Fitting a minibinder to a Tim44-like domain

This site poses a problem of mixed chemistry. Tyrosines and leucines lie close to arginines and lysines, and beside them a loop offers bare backbone for hydrogen bonding. A binder has to cover the oily surface while leaving the polar groups with partners or access to water.

The target is a eukaryotic Tim44-like domain-containing protein, and the binder is a helical miniprotein of 63 residues. Nothing here was measured: every structure and outcome comes from a computational prediction.

Target sequence: MGLVRSIFRVGAYGTVGTTAAFFYMMRNSTFVPISPQDPIFSSATYRRNNPNRNPETKDLCVRTVPLSKIKPQLLEKEGKLVEAFCAGVWGGLGYAYQRSYLAKKYQDESTKHQLWSRQELQDATYEVGTQITDHFEVISKTPESIIVRCGDSPRKQGVRESDGLFEMAVQIKPSLGVAEFQLKSVFFKGMGTATEPPMPWHVEWLHRQYTKLMMETSVRRLML

Starting binder: MRRLTEDEFDDEFDEEIDELVDRVFESDDDSPATRIVKIVLYAIQLMYVSDPEVFEKLRELLR

At the start, the binder's first helix runs along target residues L93 to K104, with acidic side chains facing the target's R99, K104, R118 and R221. Its second helix meets the target's Y97 and Y101, and the loop that follows reaches the target's G151. Each variant is made from the best design so far and compared with it.

1. Y48G removes a large side chain from the binder's loop. The tyrosine sits among target residues F136, C150, F166, F187, H207, Y210 and M214, hydrogen bonds to H207 and T211, and pairs its backbone with that of G151. The substitution is computed to be favorable and is carried forward. Glycine keeps only the backbone bond. Elsewhere, binder A43 gains contact with target L206, while the first helix loses some packing. The contacts alone don't explain the gain, but the loop may settle more easily without a side chain to accommodate.

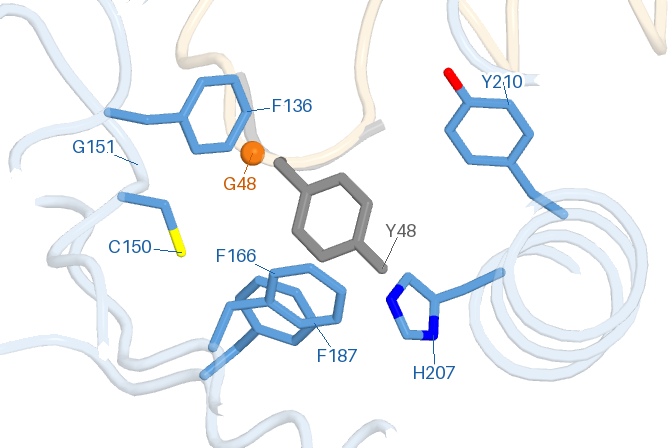
Y48G by target residues F136, C150, G151, F166, F187, H207 and Y210, with the old side chain gray, the new one orange and the target's residues blue. The close-ups each come from a single predicted structure, whose polar contacts are dashed; the description keeps to bonds found in a majority of the models.

2. E15L exchanges an acid for a hydrophobic residue in the binder's first helix, where the glutamate makes no lasting contact with the target. The variant ranks about the same, so E15 stays. Leucine finds no partner either, which suggests that this position has little say in the interface.

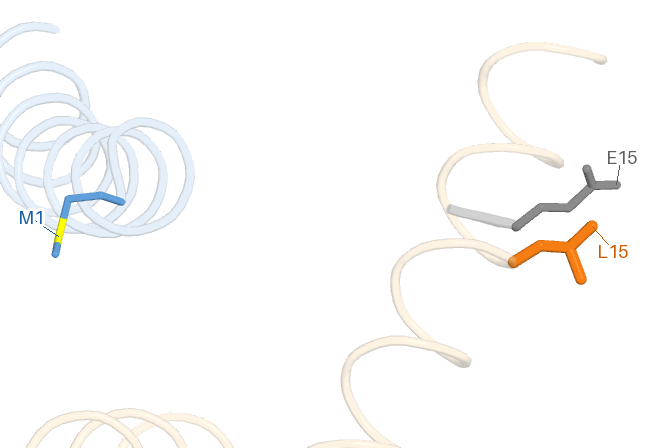
E15L, shown with target residue M1.

3. D10E lengthens an acidic side chain in the first helix by one methylene. In the best design so far, the aspartate touches target L93 and R118 and forms a salt bridge with R118. The calculation favors the substitution, and it joins Y48G. Glutamate keeps those contacts and adds a salt bridge to target R221 and a hydrogen bond to Q122. Binder D7 also pairs with R118. The extra reach probably lets one carboxylate serve more of this basic patch.

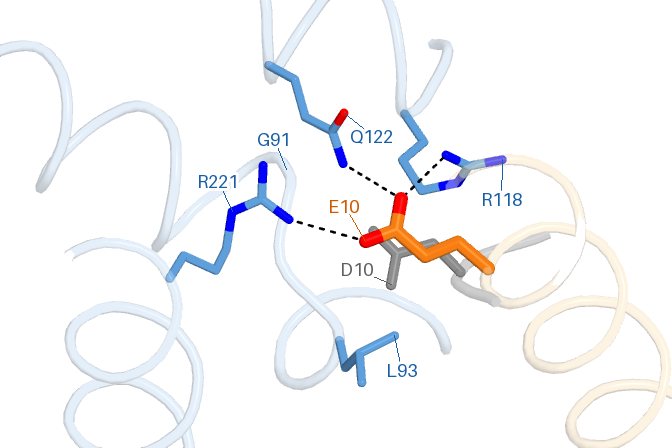
D10E with target residues G91, L93, R118, Q122 and R221.

4. S50A takes the hydroxyl off a binder loop residue whose backbone hydrogen bonds to that of target G151. This variant ranks worse and is dropped. Alanine preserves the backbone bond, and the first helix gains some packing, although binder D18 loses its salt bridge to target K104. The local contacts offer no clear cause. One possibility is that a polar side chain suits this stretch of exposed backbone better than a methyl group does.

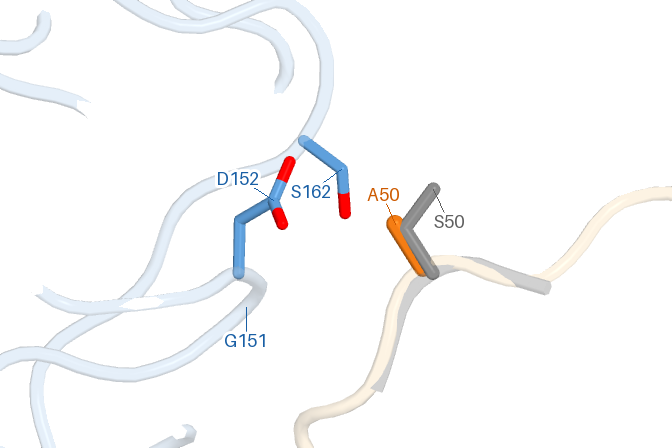
S50A beside target residues G151, D152 and S162.

5. D18N neutralizes a first-helix residue that hydrogen bonds to target S100 and makes a salt bridge with K104. The calculation is essentially indifferent, and D18 is retained. Asparagine keeps the bond to S100 but gives up the salt bridge. That charge pair seems to be worth little, perhaps because water competes well for charges at a protein's surface.

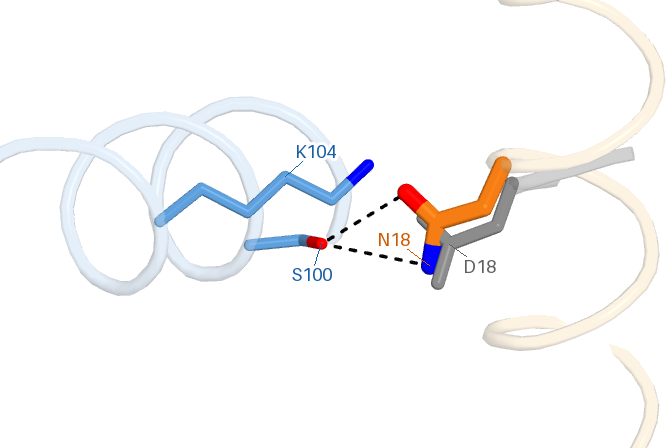
D18N with target residues S100 and K104.

6. L58I moves the branch point of a side chain in the binder's third helix, where leucine only grazes target V203. The substitution is computed to be unfavorable, so leucine stays. Isoleucine has no persistent contact with the target. Binder L41 gains a backbone hydrogen bond to target Y97, but binder A43, I44 and L62 lose their contacts with target L206, Q98 and H202, respectively. These scattered changes suggest that branching close to the backbone alters how the binder's own helices fit together.

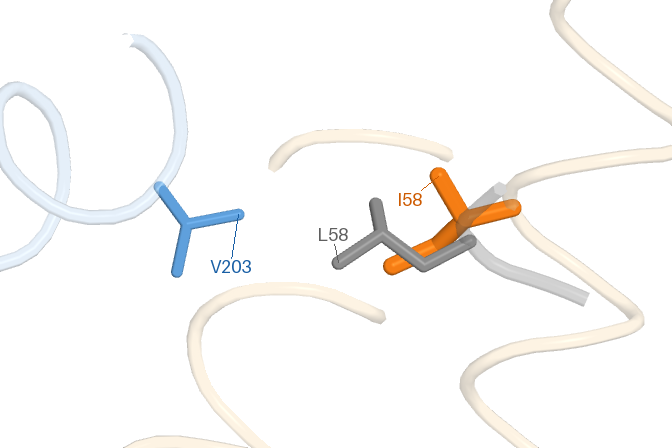
L58I near target residue V203.

7. Q45I puts a hydrophobic residue near the end of the binder's second helix. The glutamine lies against target Y97 and Y101 and hydrogen bonds to Y97. The variant ranks better and becomes the best design so far, together with Y48G and D10E. Isoleucine gives up the bond to Y97, still contacts both rings, and makes a backbone hydrogen bond to target Q98. Binder I17 and L20 regain their packing against target A96 and Y97, while a few other contacts lapse, including the salt bridge from binder D18. A compact nonpolar side chain probably matches these aromatic rings better than a flexible amide.

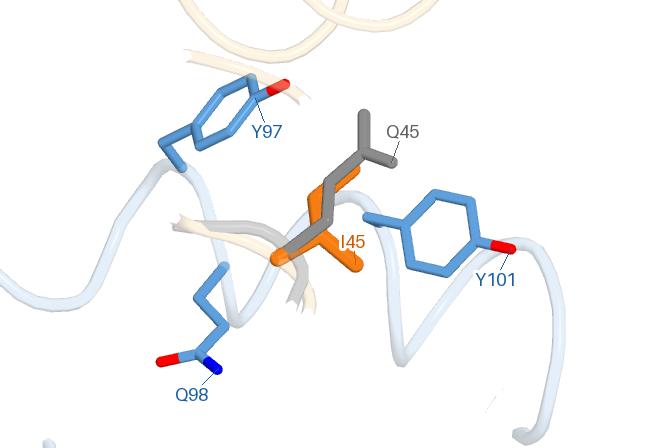
Q45I with target residues Y97, Q98 and Y101.

8. V21S makes a first-helix residue smaller and polar. The valine nestles among target Y97, Y101 and K104. The calculation strongly disfavors this substitution, and it is discarded. The binder can no longer be placed reliably on the target, so there are no new contacts to interpret. Valine probably supplies a close nonpolar fit against the tyrosines and the lysine's hydrocarbon stem that serine cannot reproduce.

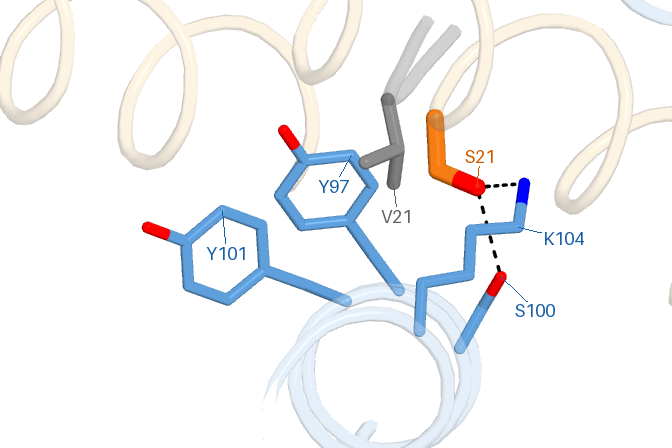
V21S with target residues Y97, S100, Y101 and K104.

9. V21M puts a longer, flexible hydrophobic side chain in place of the same valine, between target Y97, Y101 and K104. It ranks worse, and valine remains. Methionine touches all of these and S100 too, but binder D18 loses contact with target K104, and binder L41 loses its backbone bond to Y97. Taken with the serine result, this suggests that the spot needs both nonpolar character and a particular size.

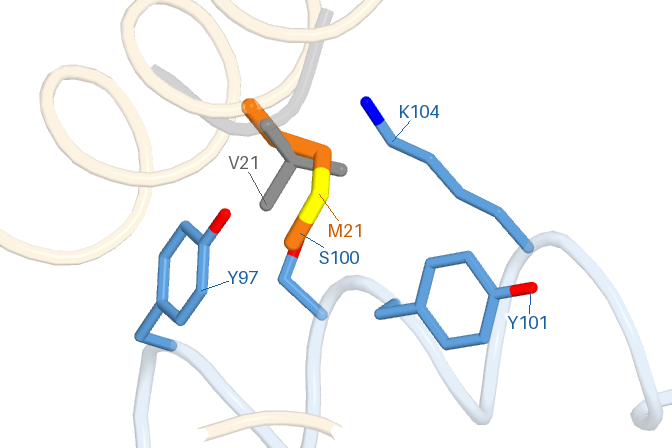
V21M with target residues Y97, S100, Y101 and K104.

10. R23L replaces a first-helix arginine that rests against V4 and F8, near the target's N terminus. The result is computed to be strongly unfavorable, so R23 is kept. Leucine makes no sustained contact with the target, the binder shifts, and its L41 loses the backbone bond to target Y97. Arginine's long stem may reach a hydrophobic surface that leucine cannot, while leaving its charge in water. Its charge could also help to stabilize this very acidic helix.

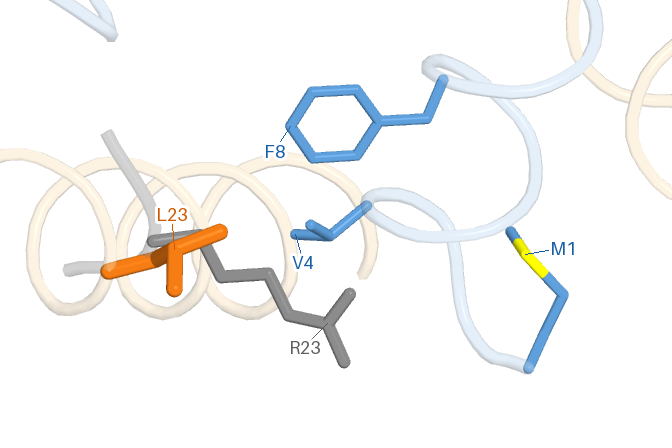
R23L with target residues M1, V4 and F8.

11. I45R introduces a long, charged side chain where the binder's isoleucine contacts target Y97 and Y101 and bonds through its backbone to Q98. The calculation disfavors it, and I45 stays. Arginine behaves much like the original glutamine: it touches both tyrosines and hydrogen bonds to Y97, but lacks the backbone bond to Q98. Binder I17 and L20 again lose their packing against target A96 and Y97. Both polar residues thus trail isoleucine, which suggests that nonpolar fit counts for more here than a hydrogen bond to the tyrosine.

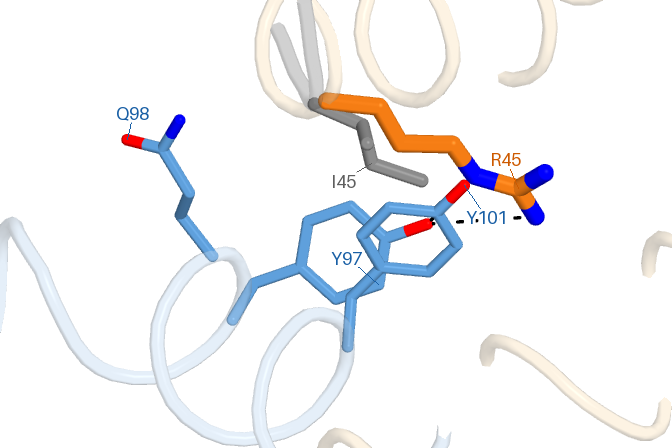
I45R with target residues Y97, Q98 and Y101.

12. F13W enlarges an aromatic residue in the first helix that lies against target L93 and A96. The ranking hardly moves, so phenylalanine is retained. Tryptophan still touches L93 and hydrogen bonds to its backbone, but loses contact with A96. The gain and the loss may roughly cancel.

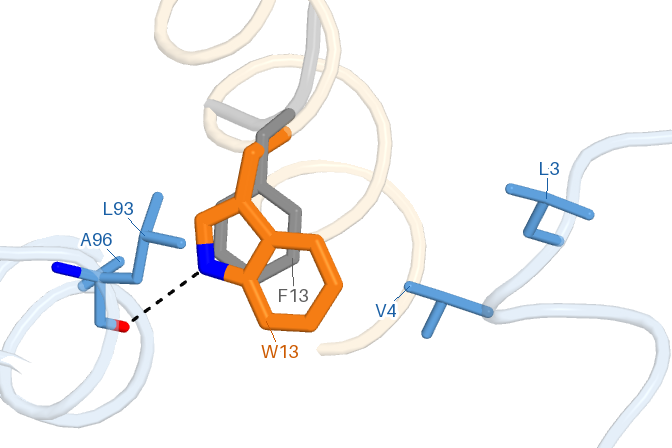
F13W with target residues L3, V4, L93 and A96.

13. L20F places a ring in the first helix where leucine contacts target V4 and Y97. This is computed to be about neutral, and L20 stays. Phenylalanine keeps Y97 and trades V4 for F8, while binder S50 gains a backbone hydrogen bond to target H135. There appears to be room here for either hydrophobic shape.

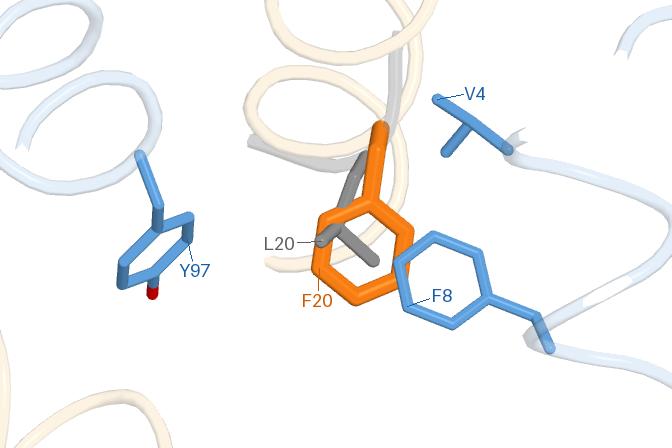
L20F with target residues V4, F8 and Y97.

14. S50D adds a negative charge to the binder's loop. By this stage, serine bonds to the backbone of target G151 through both its own backbone and its hydroxyl, and it touches D152. The variant ranks level with the best design so far, which keeps its serine. Aspartate preserves the backbone pairing but sits close to the like charge of D152, with no evident net cost. Since alanine fared worse, polarity may matter more here than the particular polar group.

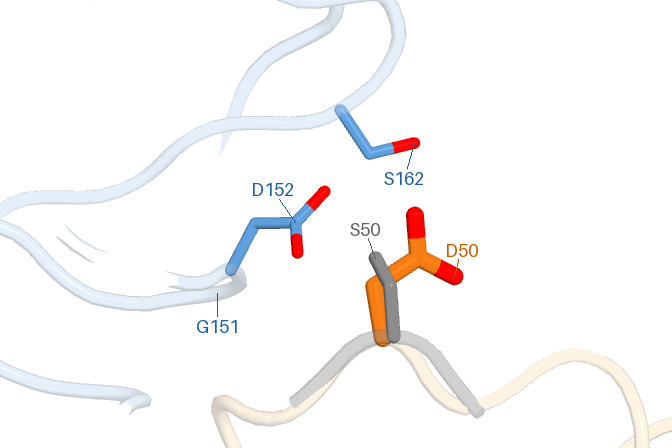
S50D beside target residues G151, D152 and S162.

15. G48N restores a side chain to the binder's loop, where glycine's only contact is its backbone bond to target G151. The substitution is disfavored by the calculation and is not kept. Asparagine retains that bond, touches target F136, C150 and F187, and hydrogen bonds to H207. Like the original tyrosine, it makes more contacts than glycine yet ranks below it. The loop may need glycine's backbone freedom, or burying a polar group here may cost more than it returns.

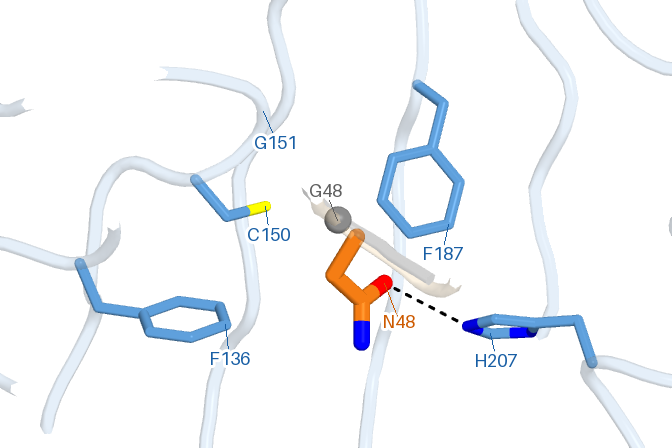
G48N with target residues F136, C150, G151, F187 and H207.

16. V37H brings a bulkier, polar ring into the binder's second helix, where valine has no regular contact with the target. The variant ranks far worse and is set aside. Histidine makes no steady contact either, but the binder changes position. Its E19 gains a salt bridge to target R5, while its M47 and G48 lose their backbone bonds to target Q98 and G151. Valine probably supports the binder's own fold, so disturbing it could move the residues that do meet the target.

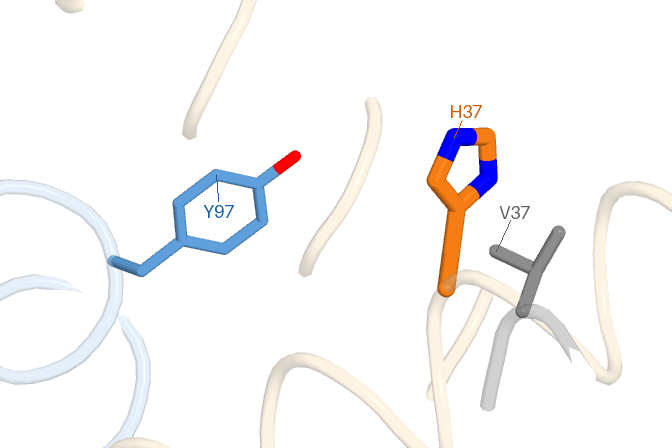
V37H near target residue Y97, with the previous binder overlaid on the variant's pose.

The best design overall carries D10E, Q45I and Y48G. It ranks far better than the starting binder, and its interface is predicted with confidence.

Final binder: MRRLTEDEFEDEFDEEIDELVDRVFESDDDSPATRIVKIVLYAIILMGVSDPEVFEKLRELLR

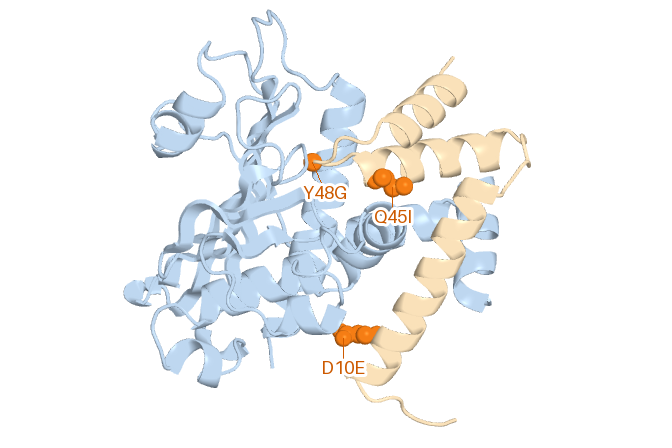
The final complex, with the target in pale blue, the binder in pale orange and the side chains that differ from the start as orange spheres.

For this target, the predictions favor compact hydrophobic side chains against Y97 and Y101: valine at binder position 21 and isoleucine at 45. Polar residues fare worse at both, as does the longer methionine at 21. The hydrophobic binder positions 13 and 20 are more forgiving and accept larger rings. At the edges, the predictions favor glutamate at binder position 10, reaching target R118, Q122 and R221, and arginine at 23, lying against target V4 and F8.

In the binder's loop, the calculation prefers glycine at 48 and a small polar residue at 50, each pairing its backbone with target G151. Filling the neighboring aromatic pocket with tyrosine or asparagine is disfavored, despite the extra contacts. The predictions also favor keeping binder V37 and L58, which make little or no contact with the target but probably hold the contacting residues in place.